How can one small protein satisfy both charged and oily patches on the same surface? This site on a DUF3240 domain-containing protein from Methylophilaceae combined acidic side chains, which need water or a polar partner, with exposed aliphatic and aromatic groups, which favor burial. The structures and binding effects below were all predicted by a model, and experiments might show something different.

Target: MECLLTIFAPPALEEALVDWLLEEERIHGFSTAEIFGHGERESGMTLLEQVAGRQRRVQFLVQTDAAMAADMIRHLREHYAGAGLHYLLTPVIEGGRI

Starting minibinder, 85 residues: QAAARLARFSDRLGRQVRDAILIVERLLRELPPDAPPARRAGLERVHGELLQHEEWYADAKAAFEGGKISAVEYHRQLARRGGKL

In silico complex, binder last:
């Protein structure tokens, strides 16, 4: 089953996650985007966010199969527990290139 | 590979903490005399927490290099602290 794994990460962890994803040969590509949170400011803000007054995260989009996604989630749980990561795993109804 | 990736992760976080300390120190030096007292207090709090992060990184690295914690546990500790940075 084809899936989209979306990861939201604190900015300080971006390069570590990029390094990991680039070394994983079963992943044929991924994208990143800078996103800004809106809502509760004091809870969950990093030190730099407290200075800047703005909640910033890096969004990773990884299109893969369900087995690889499960492996990725297991990796995140093993190496990044308590690091403030969030993820969504969603089905891909259809993917393709034009 | 895994060892090289862990070393790069550790080095990157150390540089990020040092850079953040320098930024906050500059902001404190440039703060106008009429700035709200809460602004100075907030910057001083973040500065103190960054200095604690820097000390913690040195301790964690020493524990890993001394064989006190595994590579996986060291990575997890780095990620936990880095996520708060």
């Amino acid at each position: 089953m084809e899936c989209l794994l979306t990861i939201f990460a604190p900015p300080a962890l971006e390069e570590a996650l990029v390094d990991w994803l680039l070394e994983e040969e079963r992943i044929h590509g991924f994208s990143t985007a800078e996103i800004f949170g809106h809502g509760e400011r004091e809870s969950g803000m990093t030190l730099l966010e407290q200075v800047a007054g703005r909640q910033r995260r890096v969004q990773f989009l990884v299109q893969t199969d369900a087995a690889m996604a499960a492996d990725m989630i297991r990796h995140l749980r093993e190496h990044y527990a308590g690091a403030g990561l969030h993820y969504l795993l969603t089905p891909v109804i259809e993917g393709g290139r034009i | 590979q895994a060892a090289a990736r862990l070393a790069r992760f550790s080095d990157r976080l150390g540089r990020q903490v040092r850079d953040a300390i320098l930024i906050v120190e500059r902001l404190l030096r440039e703060l106008p005399p009429d700035a709200p007292p809460a602004r100075r207090a907030g910057l001083e709090r973040v500065h103190g927490e960054l200095l604690q992060h820097e000390e913690w990184y040195a301790d964690a690295k020493a524990a890993f290099e001394g064989g006190k914690i595994s590579a996986v546990e060291y990575h997890r500790q780095l990620a936990r602290r880095g996520g708060k940075l």

The binder began with three helices. Helix 1 set arginines against the target's D19 and E23, and a phenylalanine against its L13 and A16. Helix 2 covered target L47, Q50 and V51. Helix 3 ran along target E78 to G82, and the binder's tail made backbone hydrogen bonds with target L47 and L48. This design served as the first lead.

## Round 1: R76L

Following R76L, the binder was predicted to hold the target about as tightly as the current lead. On helix 3, arginine had hydrogen-bonded to the backbone of target E78 and rested against H79 and A81. Leucine lost that bond but kept the packing and reached target Y80. Binder R80 gained a bond to the target's A81 backbone, while binder R5 left target W20. Gains and losses may have cancelled, and the lead was unchanged.

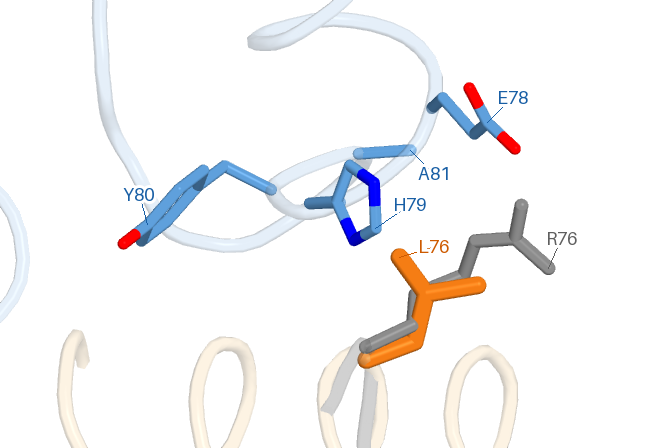
R76L, with the old side chain in gray, the new one in orange, and target E78, H79, Y80 and A81 in blue. Only one of the repeated predictions is pictured each time, with dashes for its possible hydrogen bonds; the text goes by what most predictions agree on, which may be fewer bonds.

## Round 2: L43R and L85M

Our model suggested that L43R with L85M severely hindered recognition of the target. L43 on helix 2 had covered target V51, while the terminal L85 touched target A12 and bonded to the L47 and L48 backbone. The variant could not be placed reliably and was dropped. A charge beside valine was a plausible cause, though the mutations were not separated.

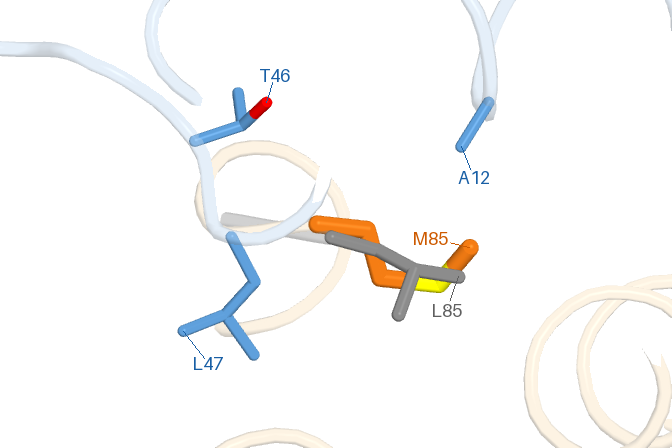
L85M near target A12, T46 and L47, with the variant laid onto the earlier design's pose.

## Round 3: I23M and G42L

Next to the current lead, the I23M and G42L variant was predicted to bind better. Neither original residue had made a lasting contact. M23 on helix 1 now grazed target L48, and L42 on helix 2 lay against target Q50. Leucine offers more surface than glycine and favors a helix, but either mutation could have contributed. Both were carried forward.

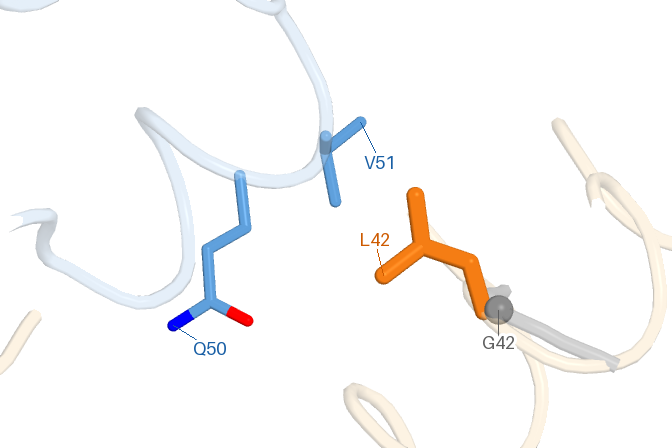
G42L beside target Q50 and V51.

## Round 4: R5I and G83F

When it came to R5I with G83F, predicted binding got far worse. R5 on helix 1 had formed a salt bridge with target E23, and G83 on helix 3 had sat just within reach of target P10, L13, T46 and A83. No dependable arrangement emerged for the variant. Losing the charge, forcing a ring into a narrow space, or both could explain this. Neither mutation was kept.

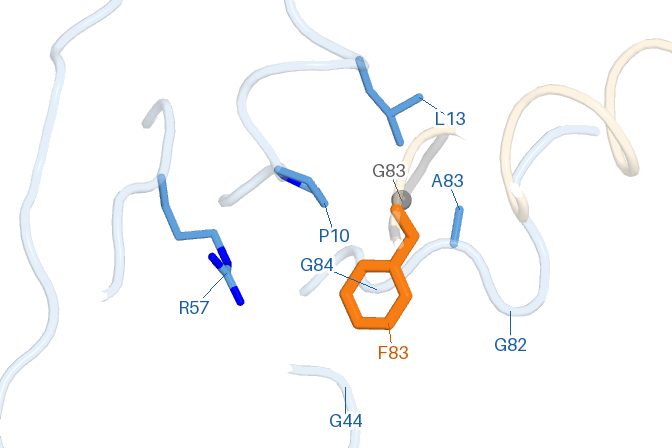
G83F among target residues including P10, L13, G82 and A83.

## Round 5: Q16F

For Q16F, computed binding was higher. Glutamine on helix 1 had touched target A12, whereas phenylalanine spanned P11, A12 and L48. The ring probably suited this nonpolar patch better than an amide did. Binder R12 also gained a salt bridge with target E15, and binder L13 settled against target A12. This variant became the current lead.

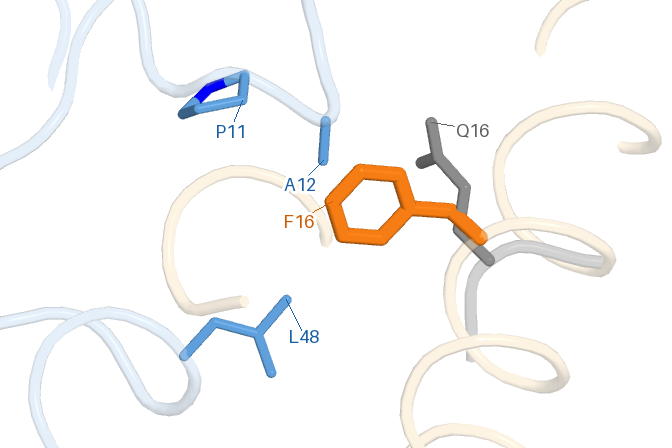
Q16F with target P11, A12 and L48.

## Round 6: Q1K and E49A

Following Q1K and E49A, the binder was expected to bind about as tightly as the current lead. At the N-terminus, lysine leaned on target E23, which glutamine had only brushed. On helix 2, alanine still met target L47, suggesting that this contact did not need glutamate's carboxylate. Binder R45 lost its hydrogen bond to target Q50. The pair was not adopted.

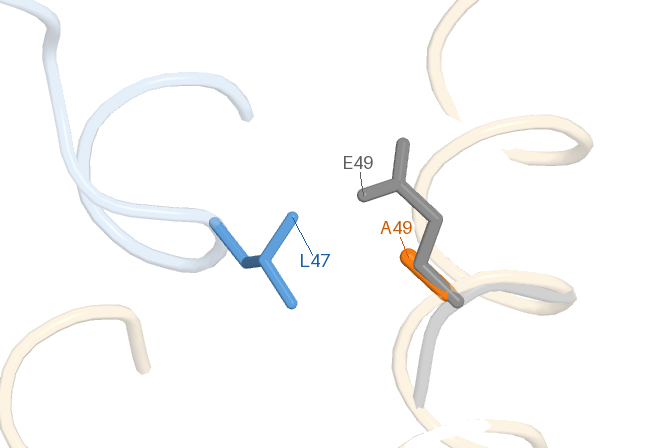
E49A next to target L47.

## Round 7: R45L and E49I

Our model suggested that R45L with E49I greatly impaired recognition. These helix 2 positions had supplied a hydrogen bond to target Q50 and packing against L47, and the variant had no trustworthy placement. That bond had vanished in round 6 without a net penalty, so its loss alone seemed an insufficient explanation. The shapes of the new side chains may have mattered. The lead stood.

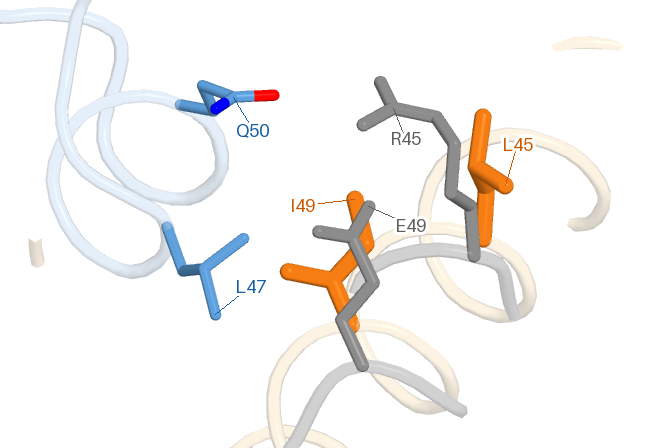
R45L and E49I near target L47 and Q50, superimposed on the earlier design's pose.

## Round 8: Q1G

Next to the current lead, the Q1G variant bound about equally well in the model. Glutamine and glycine both made only glancing contact with target E23, so the first side chain apparently contributed little. The lead kept its glutamine.

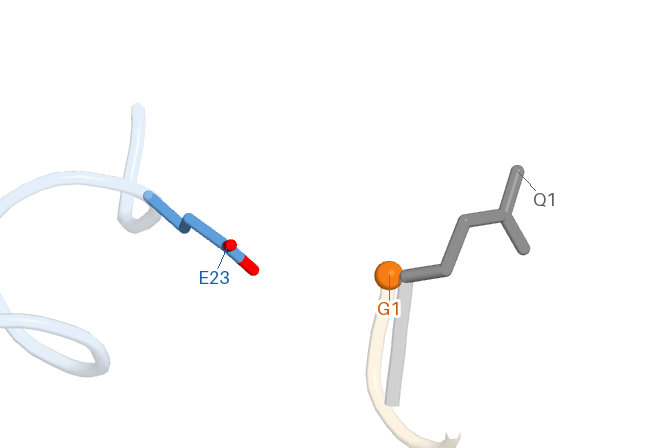
Q1G beside target E23.

## Round 9: L13R and G83M

With L13R and G83M, modelled binding got much worse. Binder L13 on helix 1 had rested on target A12, and binder G83 had skimmed target P10 and its surroundings. The variant's position was uncertain, and it was discarded. Both large replacements for G83 had now accompanied steep losses, which suggested crowding. Each came with another mutation, however, and here arginine beside a nonpolar patch could also have been costly.

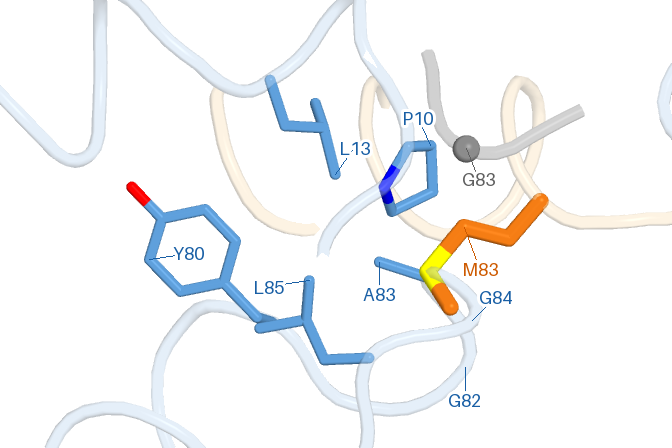
G83M laid onto the earlier design's pose, near target residues including P10, L13, Y80 and A83.

## Round 10: L43N and V72H

For L43N with V72H, predicted binding was roughly steady. Asparagine retained only a light touch on target V51. On helix 3, histidine kept valine's contact with target E78 but not with H79, and binder H75 lost its hydrogen bond to target Y80. Both positions seemed to tolerate these polar groups, but the lead did not change.

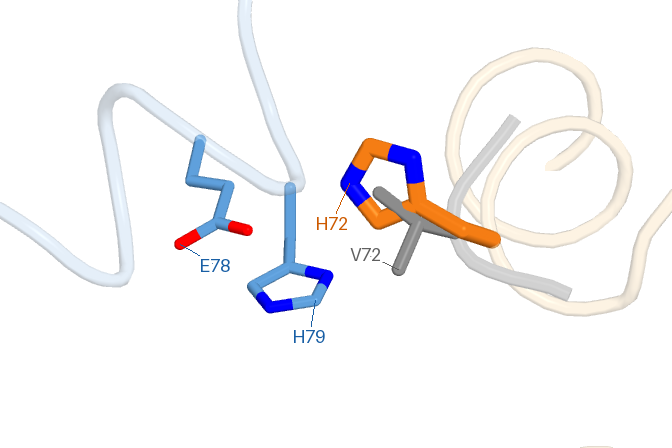
V72H with target E78 and H79.

## Round 11: L13A

Following L13A, the binder was predicted to bind about as tightly as the current lead. Alanine no longer reached target A12 consistently, so leucine's contact appeared dispensable, perhaps because binder F16 also covered that residue. The mutation was not carried forward.

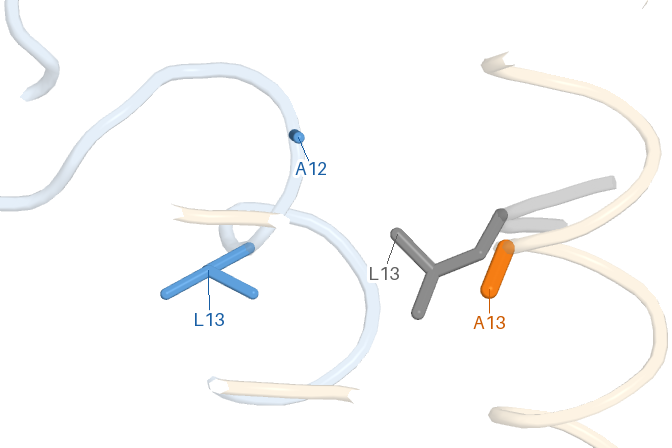
Binder mutation L13A opposite target A12 and L13.

## Round 12: R12K and H75Q

Our model suggested that R12K with H75Q hindered recognition. R12 on helix 1 had formed salt bridges with target E15 and D19. Lysine stayed against E15 but made neither bridge, despite carrying the same charge; arginine's broad guanidinium group may have spanned the acids more easily. On helix 3, glutamine kept the contact with target H79 and the hydrogen bond to Y80, but lost histidine's packing against that tyrosine. Either loss could have mattered, and the pair was dropped.

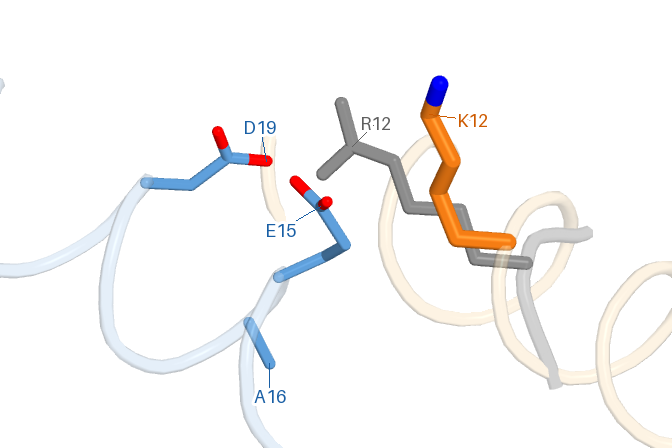
R12K facing target E15, A16 and D19.

## Round 13: G82M

Next to the current lead, the G82M variant was predicted to bind far worse. Glycine on helix 3 had scarcely reached target A12 and L13, while methionine pressed against both. However, binder L13 and L85 came away from target A12, and binder H75 traded its hydrogen bond to target Y80 for one to the H79 backbone. The added bulk probably made its own contacts at the expense of the surrounding fit. Glycine stayed.

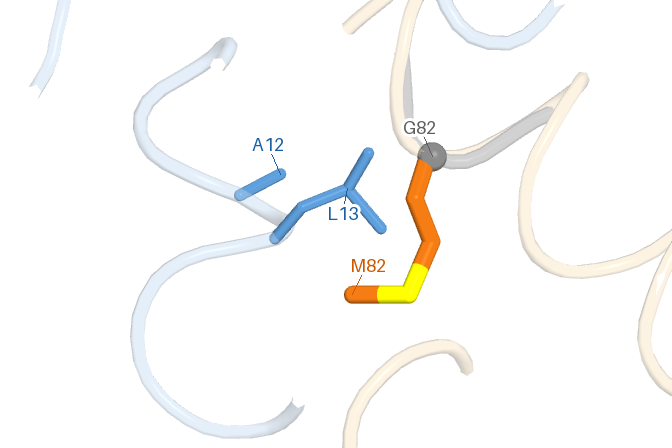
G82M beside target A12 and L13.

## Round 14: R8Q and R39M

When it came to R8Q with R39M, computed binding got worse. R8 on helix 1 had paired with target D19 and E23, whereas neutral glutamine merely brushed D19. R39 on helix 2 had hydrogen-bonded to the backbone of target V51, and methionine found no lasting contact. Each mutation removed polar interactions, so the cost could not be assigned to one. Both arginines were retained.

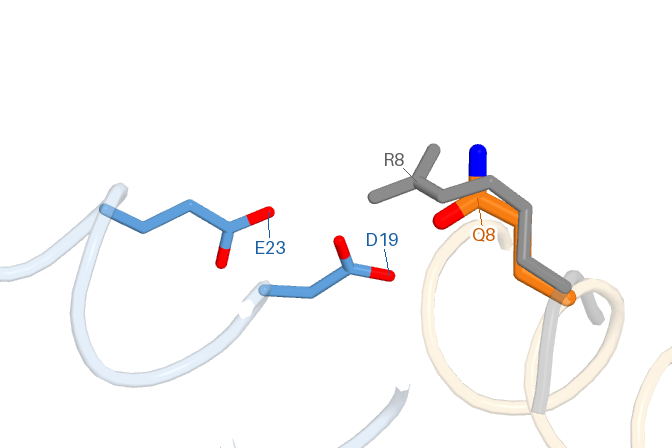
R8Q with target D19 and E23.

## Round 15: L43N and L85V

For L43N with L85V, expected binding was about level. Asparagine again loosened the contact with target V51. The terminal valine packed against target L48 instead of A12, kept the backbone bonds to T46 and L48, and added one to L47. Binder L13 also left target A12. Main-chain bonding may have made the tail tolerant of this smaller side chain. The lead remained as it was.

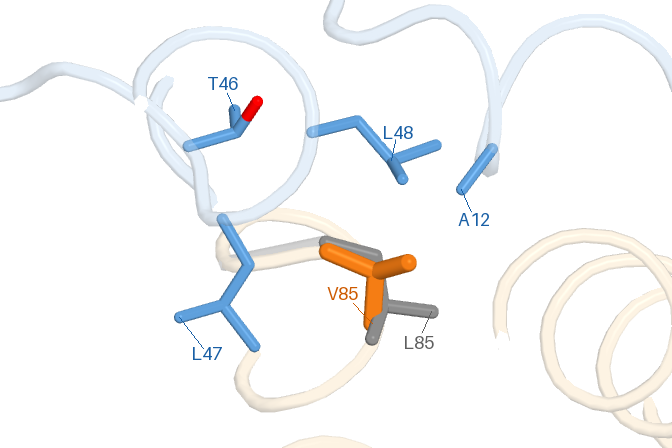
L85V among target A12, T46, L47 and L48.

## Round 16: F9H and F16A

Following F9H and F16A, the binder was predicted to bind far less tightly. On helix 1, F9 had covered target L13 and A16, and F16 had covered P11, A12 and L48. The model could not settle on a complex for the variant. Making one ring polar and deleting the other probably removed much of the hydrophobic anchoring, although their shares were unknown. Both phenylalanines stayed.

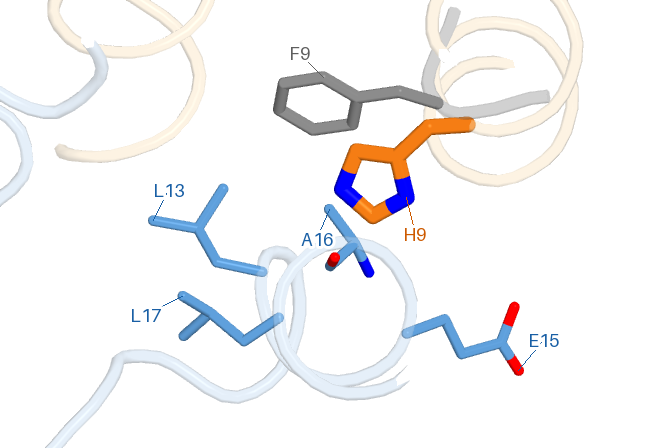
F9H near target L13, E15, A16 and L17, overlaid on the earlier design's pose.

## Round 17: L43E and E49A

Our model suggested that L43E with E49A sharply reduced recognition. The original helix 2 residues had lain against target V51 and L47, and the variant gave no reliable bound structure. Because E49A had been tolerated in round 6, suspicion fell on L43E. Neutral asparagine had been accepted there, while arginine and glutamate both accompanied large losses, so charge at this nonpolar contact was the likely problem. The pair was rejected.

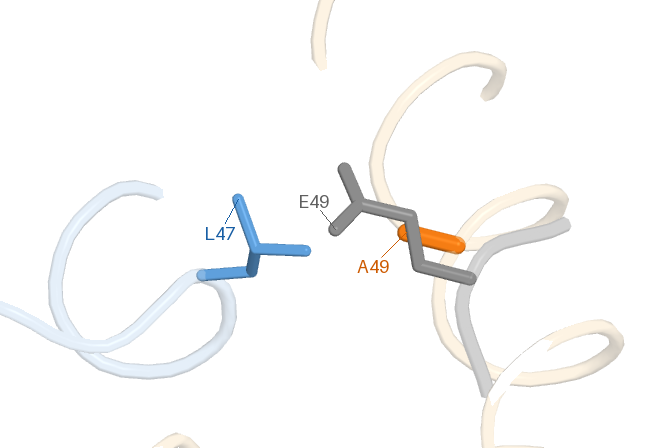
E49A alongside target L47.

## Round 18: R39F and V46L

Next to the current lead, the R39F and V46L variant bound far worse in the model. Phenylalanine lost arginine's bond to the target's V51 backbone and made no stable contact. Leucine added target L48 to valine's contacts with L47 and V51. Around it, binder L42 gained target V51 and binder R45 moved from target Q50 to L47, while binder A20 and L50 lost target L48 and L47, respectively. The missing bond or the rearranged packing could have been responsible, and neither mutation was kept.

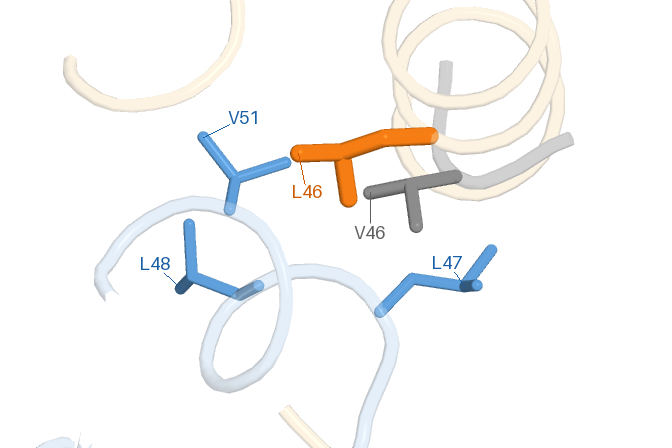
V46L with target L47, L48 and V51.

## Round 19: Q1G and R81I

With Q1G and R81I, predicted binding got better. Residue 1 still only grazed target E23, and Q1G alone had made little difference in round 8, which pointed to R81I on helix 3. Yet neither arginine nor isoleucine there contacted the target consistently, and binder L13 lost its contact with target A12. The contacts did not explain the gain. Both mutations were carried forward.

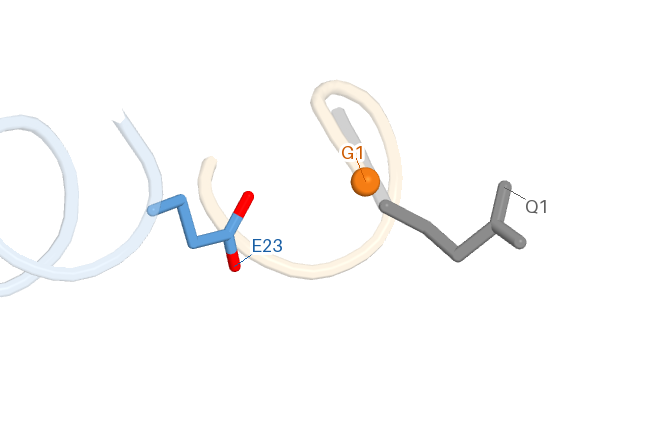
Q1G near target E23.

## What the target favored

The round 19 variant was the best overall, with far better predicted binding than the start and a confidently modelled interface. It carried Q1G, Q16F, I23M, G42L and R81I.

Final design: GAAARLARFSDRLGRFVRDAILMVERLLRELPPDAPPARRALLERVHGELLQHEEWYADAKAAFEGGKISAVEYHRQLARIGGKL

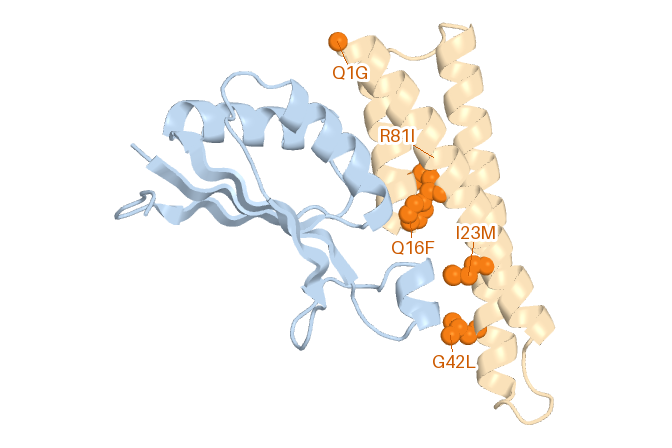
The whole final complex, with the target in pale blue, the binder in pale orange, and side chains that differ from the start as orange spheres.

On binder helix 1, the predictions favored arginines at 5, 8 and 12 facing the target's acidic E15, D19 and E23, together with phenylalanines at 9 and 16 over the adjacent nonpolar surface. The evidence was cleanest for F16, since the others were changed only in pairs.

On helix 2, the favored design used R39 and R45 for hydrogen bonds, with L42, L43, V46 and L50 against target L47, Q50 and V51. Position 43 appeared to need an uncharged side chain. On helix 3, H75 and R76 met the target's E78 to Y80 stretch, and the tail held the target through its backbone with either leucine or valine at 85. Isoleucine seemed preferable at 81, despite making no steady contact.

The predictions argued against stripping the interface arginines or aromatic rings, placing a charge against target V51, and adding bulk at binder G82 or, less certainly, G83. They favored positive charge opposite the acids, hydrophobic side chains over the nonpolar patches, and glycine where helix 3 passed close to the target.